# Changing a nanobody against ribonuclease P protein

The target is the protein component of ribonuclease P from Mycoplasmatota.

Target sequence: MKKKYRLQKSWEFDAVIKTGKQLVNSYLIMYYESAPNFKIGITVPKKFCNAVKRNYYKRQVKAILHSLGIYNLNFHFVLILRKSFLNLNFQSKHNTTKKLFNKFHEK

Starting nanobody, numbered sequentially along the chain: DVQLVESGGGLVQAGGSLRLSCAASGFNVSDNSMYWGRQAPGKGREWVSDIAGGNGGTYYASSVKGRFTISRDNAKNTLYLQMNNLKPEDTALYYCVKLAFLGGMDVDFVWGQGTQVTVSS

Here is the predicted structure of the unmutated complex.
Amino acid sequence: MKKKYRLQKSWEFDAVIKTGKQLVNSYLIMYYESAPNFKIGITVPKKFCNAVKRNYYKRQVKAILHSLGIYNLNFHFVLILRKSFLNLNFQSKHNTTKKLFNKFHEK
Amino acid sequence: DVQLVESGGGLVQAGGSLRLSCAASGFNVSDNSMYWGRQAPGKGREWVSDIAGGNGGTYYASSVKGRFTISRDNAKNTLYLQMNNLKPEDTALYYCVKLAFLGGMDVDFVWGQGTQVTVSS
Repeated sequence: MKKKYRLQKSWEFDAVIKTGKQLVNSYLIMYYESAPNFKIGITVPKKFCNAVKRNYYKRQVKAILHSLGIYNLNFHFVLILRKSFLNLNFQSKHNTTKKLFNKFHEK
Repeated sequence: DVQLVESGGGLVQAGGSLRLSCAASGFNVSDNSMYWGRQAPGKGREWVSDIAGGNGGTYYASSVKGRFTISRDNAKNTLYLQMNNLKPEDTALYYCVKLAFLGGMDVDFVWGQGTQVTVSS
């Protein structure tokens, strides 16, 4: 995932969260905000696992997002991984992430 | 300074109803996405329902959809869960939950102490 597609500043993250706009499924929580360009932040709650594992899960999600072709959306996103997501195999992680973004398009 | 105090649990027969309350302090429930979670005996915690901040909408787990309704009263800063047609499998400790932002992009969840719901057959 290119650096330009990542939320990098804490105020960018805070702005998306403050909208209170979210979509949720059994595995993921997605906050969103209209924006002139695409950005996304991926986070795993600290209580779920150590930093090495959190970075591993973030890399898996980055790979999934790349395959979904969503970088043209004019939104900033924050994607929070639920504990149930971490237990999925990669194909199931891919499918549930795809379903959540499909739901976002239909709303 | 963030506090979440659940109440309204109890013993109820199957088919009955309860309304849970979560009194919040230290933040406005109107501006925040709020959650109900539960933990049944011998099981892990599961998400039951949520309500987005503003008018962003609601979500329900498939096991409770059509039976449970999440709502809030912004003037009282209180979150509710109306539970109808209760089943023995709904027996659990029910928690009010808020997302906590720890700085940067680090997040965690703040869980209240919980209120016990017991549904007898």

All structures and outcomes here are computed, so they are plausible predictions that no measurement has verified.

## A52H, F101W and D108R

Q: The binder's Ala52 rests against target Gln22, Phe101 against Phe13 and Ile17, and Asp108 against Lys47. What happens when all three grow?

A: The mutant is predicted to bind far worse, with no reliable placement on the target. Crowding or repulsion between Arg108 and Lys47 could contribute. The starting design stays.

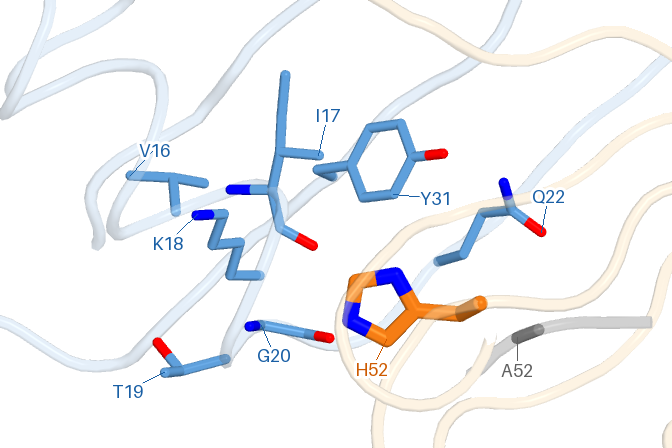
A52H near target Gln22 and Tyr31, with the old side chain gray, the new one orange and target residues blue. Dashes in these pictures mark polar contacts in a single prediction; only those that persist from model to model count as bonds in the text.

## F101L and G103P

Q: In the binder's CDR3 loop, Phe101 touches Phe13 and Ile17 on a target helix, while Gly103 has no steady partner. How do leucine and proline fare?

A: Together they are expected to enhance affinity, and both are kept. Leu101 lies along target Asp14, Ile17 and Lys18. Pro103 grazes target Lys46, which loses its salt bridge to binder Asp106 and its backbone hydrogen bond to Val107. Val107 gains target Ile80. Proline may stiffen the loop, but either change could explain the improvement.

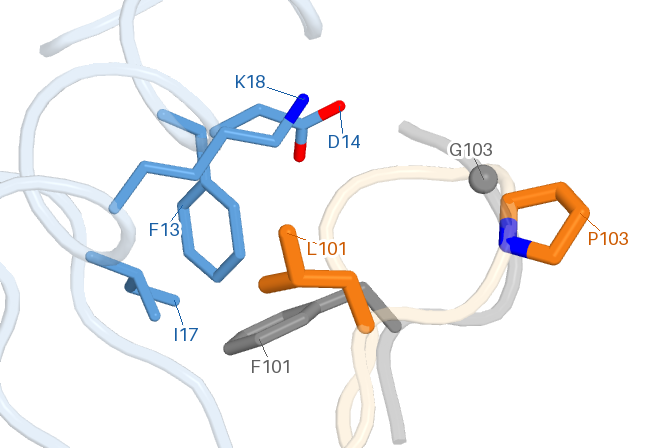
F101L and G103P with target Phe13, Asp14, Ile17 and Lys18.

## N28T

Q: Binder Asn28, in CDR1, makes no lasting contact with the target. Does threonine matter here?

A: It is predicted to be tolerated, with essentially no effect. Thr28 also finds no partner, which probably explains the result. Asn28 stays.

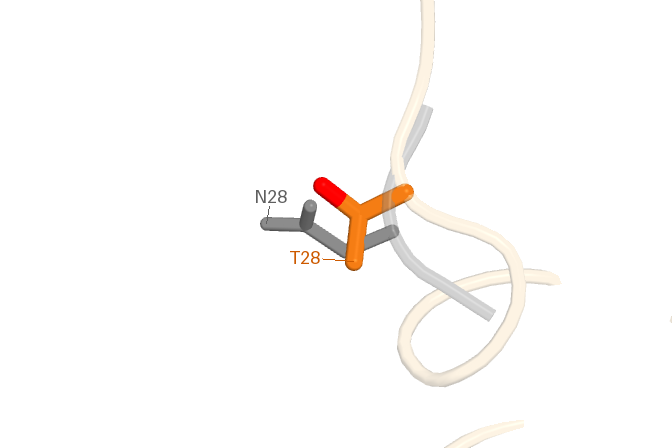
N28T, with no target residue near enough to draw.

## D31S, L99R and D108Q

Q: Binder Asp31 brushes target Lys18 and Gly20, Leu99 sits against Ile17, Tyr31 and Ile80, and Asp108 forms a salt bridge with Lys47. What follows from changing all three?

A: The combination is predicted to be very damaging and is dropped. No dependable complex emerges. Placing arginine on a hydrophobic patch and removing a salt bridge are both plausible causes.

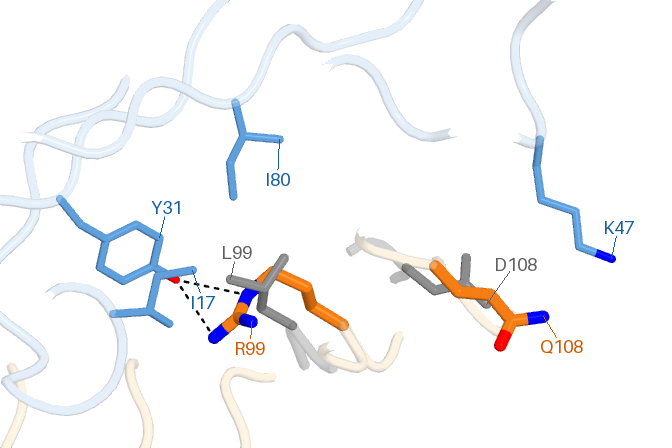
L99R and D108Q with target Ile17, Tyr31, Lys47 and Ile80.

## S33N, D106E and F109S

Q: Binder Ser33 hydrogen-bonds to target Gln22, Asp106 bonds to the backbone of Lys46, and Phe109 touches Ile29. How does this mutant compare with the best design so far?

A: It is expected to reduce affinity sharply and is set aside. Its position is too uncertain for contacts to explain why, though serine at 109 may leave hydrophobic surface uncovered.

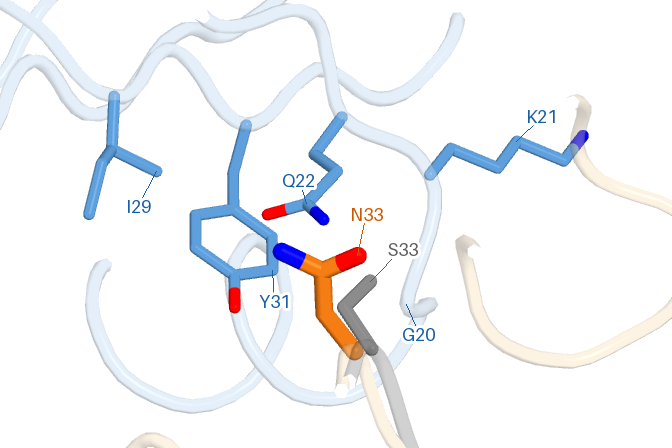
S33N, laid onto the earlier design's pose, near target Gln22, Ile29 and Tyr31.

## S33L, A52L and D106E

Q: Binder Ser33 and Ala52 both meet Gln22 on a target strand, and Asp106 bonds to the target backbone at Lys46. What do two leucines and a longer acid do?

A: They are predicted to be highly advantageous, and all are carried forward. Both leucines contact Gln22, Leu52 also reaches target Val24, and the backbone of binder Gly53 now hydrogen-bonds to Gln22. Glu106 touches Lys46 without the former hydrogen bond. Better coverage of the strand is a likely reason, although no change is isolated here.

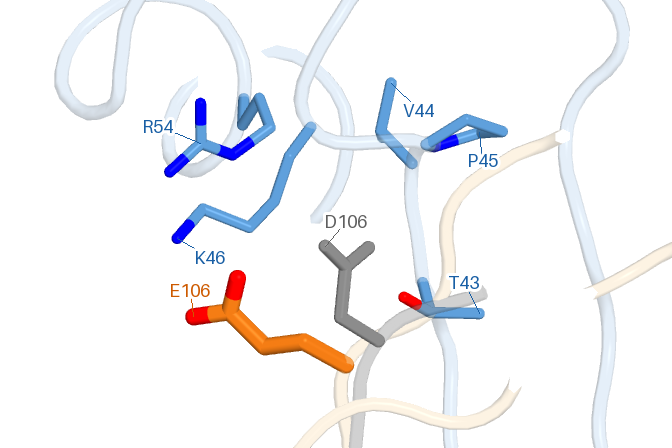
D106E with target Thr43, Pro45, Lys46 and Arg54.

## G53H, V107L and F109W

Q: Binder Gly53 bonds to target Gln22. Val107 contacts target Phe13, Thr43 and Pro45, and its backbone again pairs with Lys46. Phe109 meets target Ile29, Pro45 and Phe48. What if each is enlarged?

A: Far worse binding is predicted, so none is kept. The model settles on no trustworthy arrangement, perhaps because at least one site lacks room.

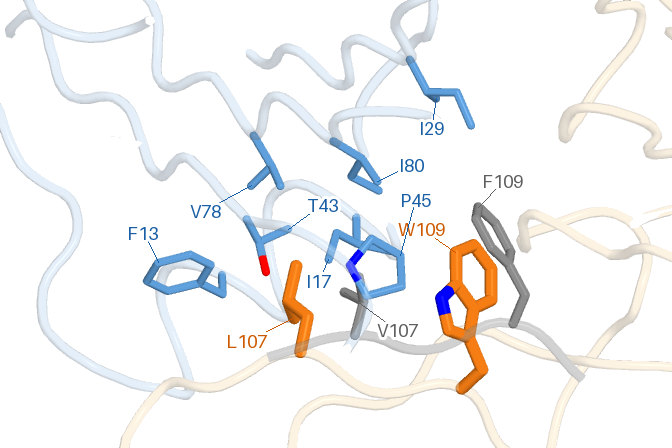
V107L and F109W with target Phe13, Ile29, Pro45 and Ile80.

## D50Y and L52S

Q: In CDR2, binder Asp50 forms a salt bridge with target Arg82, and Leu52 covers Gln22 and Val24. How do tyrosine and serine compare?

A: The pair is expected to reduce affinity greatly and is discarded. Tyr50 meets Gln22, while Ser52 only skims target Gly20. Losing the salt bridge and losing the cover over Val24 may both matter.

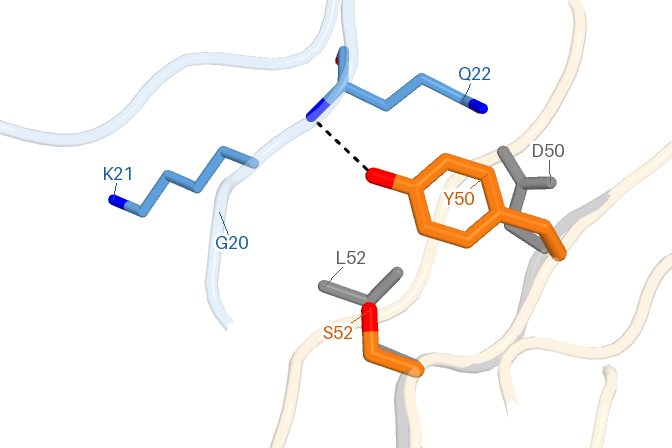
D50Y and L52S near target Gly20, Lys21 and Gln22, with the old binder laid onto the new pose.

## E106W

Q: Binder Glu106 lies against target Lys46. What does a large aromatic ring do there?

A: This mutant is predicted to bind worse, so Glu106 stays. Trp106 keeps Lys46 and adds target Cys49, Asn50, Ala51 and Arg54, but wider contact need not help. An acid probably suits this basic region better. Binder Arg45 also comes near the like-charged target Lys47.

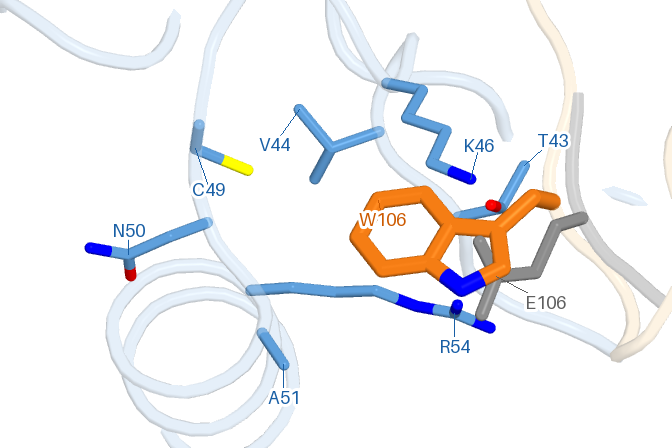
E106W with target Lys46, Cys49, Asn50, Ala51 and Arg54.

## L52A and G53A

Q: Binder Leu52 spans target Gln22 and Val24, and Gly53 bonds to Gln22 through its backbone. What if both become alanine?

A: The changes are predicted to be damaging and are not adopted. Ala53 preserves the hydrogen bond, but Ala52 hardly reaches either partner, suggesting that lost packing contributes.

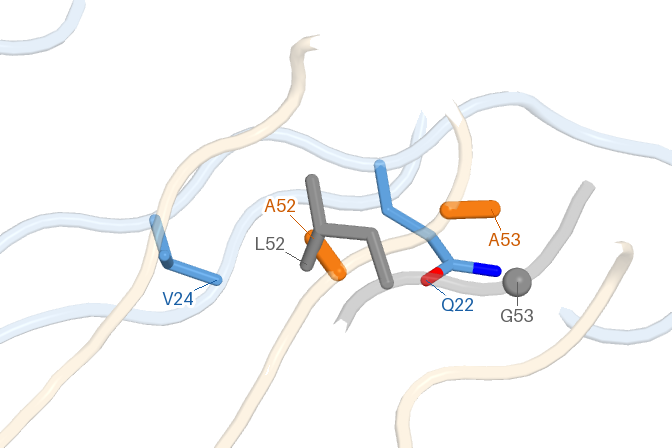
L52A and G53A with target Gln22 and Val24.

## L52Q, E106D and D108W

Q: Binder Leu52 covers target Gln22 and Val24, Glu106 touches Lys46, and Asp108 touches Lys46 and Lys47, bonding to the latter's backbone. How does this trio of changes fare?

A: It is expected to reduce affinity severely and is left behind. Gln52 scarcely meets Gln22, Asp106 regains its backbone bond to Lys46, and Trp108 lies on target Pro45, Lys47 and Phe48. Binder Asp50 loses its salt bridge to Arg82. A loosened CDR2 and one fewer acid beside the lysines could each be responsible.

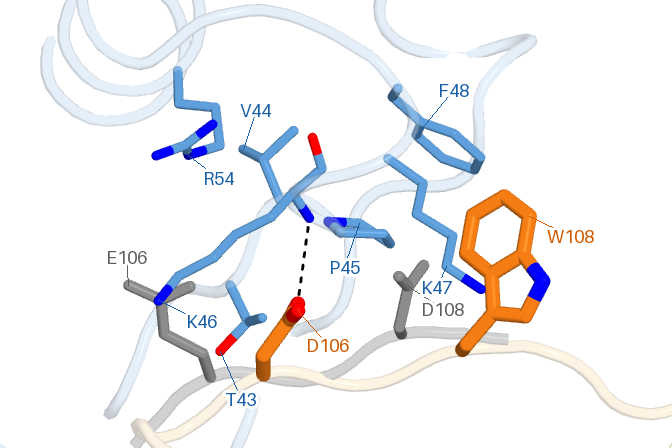
E106D and D108W with target Pro45, Lys46, Lys47 and Phe48.

## V107S

Q: Binder Val107 nestles among target Phe13, Thr43 and Pro45, with a backbone hydrogen bond to Lys46. What is the effect of serine?

A: This single change is predicted to be very damaging, leaving no credible docking. Serine is probably too small and polar for this largely hydrophobic site. Val107 remains.

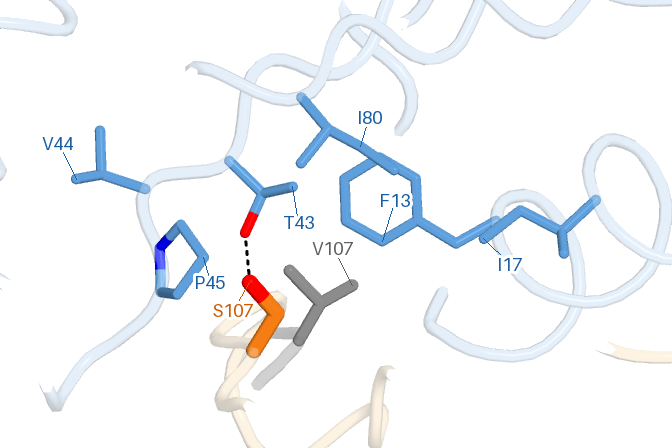
V107S with target Phe13, Thr43, Pro45 and Ile80.

## L101S, M105I and V107Y

Q: Binder Leu101 touches target Phe13, Asp14, Ile17 and Lys18. Met105 meets target Gln8, Lys9, Ser10 and Phe13, while Val107 meets Phe13, Thr43 and Pro45. What happens when all three change?

A: Binding is predicted to be much worse, and the best design so far stands. Without a reliable complex the cause is unclear, though every change could disturb packing around Phe13.

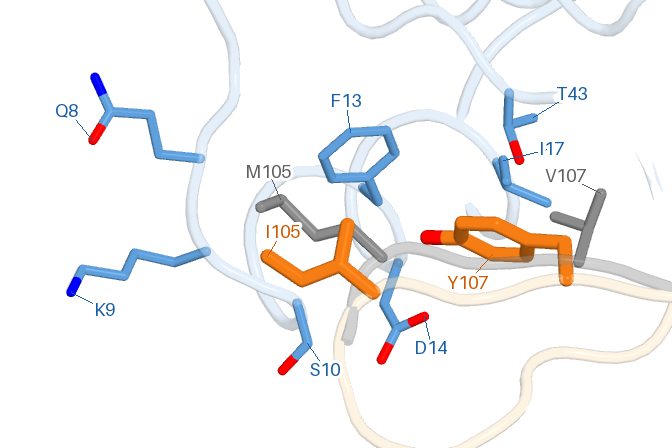
V107Y and M105I with target Gln8, Ser10, Phe13 and Thr43.

## F109L

Q: Binder Phe109 leans on target Ile29, Pro45 and Phe48. How does a smaller hydrophobic side chain perform?

A: Leucine is predicted to be advantageous and joins the best design so far. It gives up Ile29, keeps Pro45 and Phe48, and makes a backbone hydrogen bond to target Lys47. Binder Asp108 gains a salt bridge to Lys47 and a bond to the backbone of Lys46, while binder Trp111 also reaches Lys47. Less bulk may let CDR3 settle closer to these lysines.

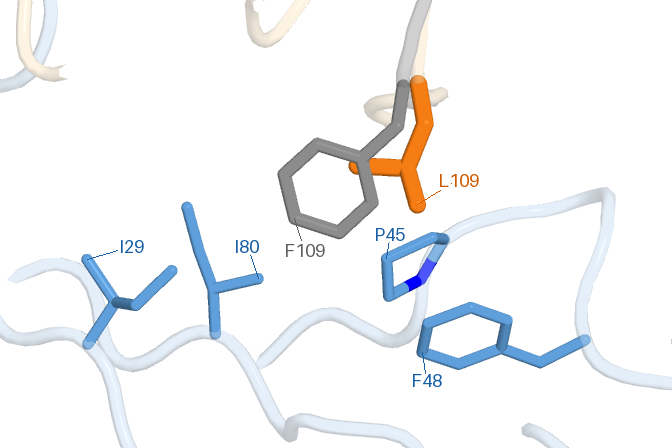
F109L with target Ile29, Pro45, Phe48 and Ile80.

## V107F

Q: Binder Val107 contacts target Phe13, Thr43 and Pro45 and pairs with the backbone of Lys46. What does phenylalanine bring?

A: It is expected to reduce affinity greatly, so valine stays. Phe107 keeps the backbone bond and reaches target Ile17 and Ile80, but leaves Pro45. Binder Leu99 loses Ile80, and Leu102 loses Lys46. The ring seems to gain contacts by displacing its neighbours.

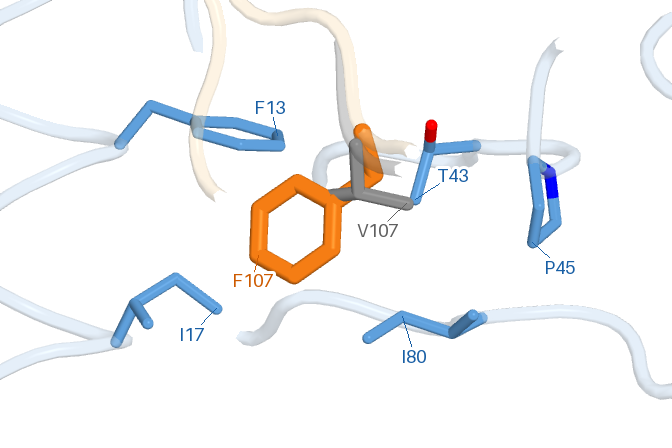
V107F with target Phe13, Ile17, Thr43, Pro45 and Ile80.

## L33K

Q: Binder Leu33 rests on target Gln22. What does a positive charge do here?

A: The mutant is predicted to bind far worse and is not retained. Lys33 contacts target Tyr31 instead, and binder Leu101 loses target Phe13. Accommodating a charge on this uncharged patch may shift the binder.

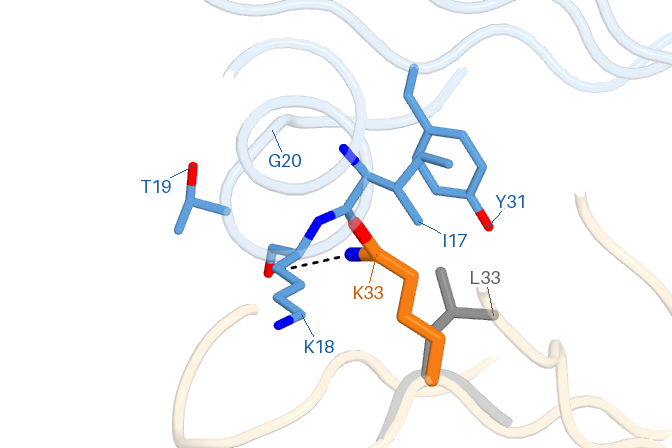
L33K near target Ile17, Lys18 and Tyr31, with the old binder laid onto the new pose.

## L52S

Q: Binder Leu52 lies across target Gln22 and Val24. What does serine do on its own?

A: It is predicted to be strongly damaging, so Leu52 stays. Ser52 keeps Gln22 but loses Val24, and binder Leu101 again leaves target Phe13. This supports the inference that leucine's hydrophobic reach matters, consistent with the mutants carrying alanine or glutamine here.

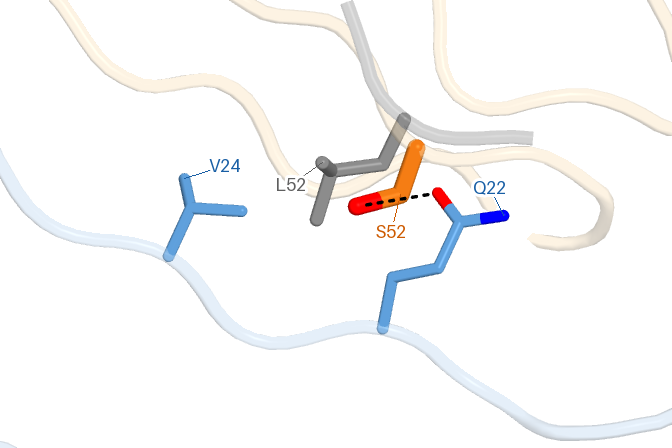
L52S with target Gln22 and Val24.

## The overall best design

The best design carries S33L, A52L, F101L, G103P, D106E and F109L. It is predicted to bind far better than the start, and its interface is modelled with confidence.

Final sequence: DVQLVESGGGLVQAGGSLRLSCAASGFNVSDNLMYWGRQAPGKGREWVSDILGGNGGTYYASSVKGRFTISRDNAKNTLYLQMNNLKPEDTALYYCVKLALLPGMEVDLVWGQGTQVTVSS

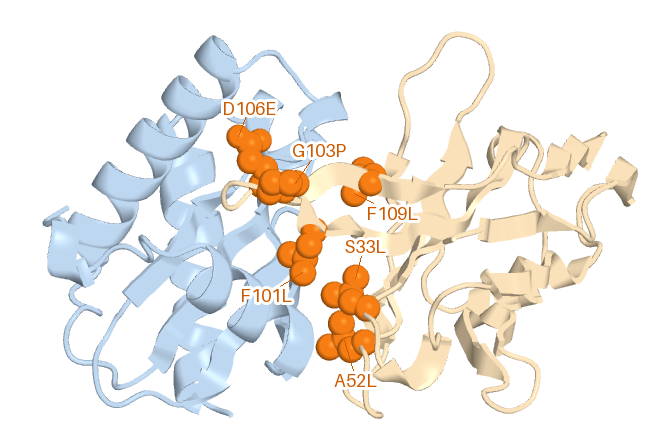
The final complex, with the target pale blue, the binder pale orange and side chains that differ from the start as orange spheres.

## What this target wants from a binder

The predictions favor medium-sized hydrophobic side chains across much of the interface. Binder Leu33 and Leu52 cover the target strand at Gln22 and Val24, Val107 fits among target Phe13, Thr43 and Pro45, and Leu109 meets target Pro45 and Phe48. Single changes support each choice. Binder Leu99, on target Tyr31 and Ile80, and Leu101 and Met105, around target Phe13, also appear useful, but are changed only in combinations.

They also favor acids facing the target's basic residues: binder Glu106 and Asp108 beside Lys46 and Lys47, and Asp50 opposite Arg82. Of these, only position 106 is tested alone.

The predictions argue against serine or aromatic rings at binder position 107, small or polar residues at 52, lysine at 33 and tryptophan at 106. On this target, suitable size and charge appear to matter more than extra contacts.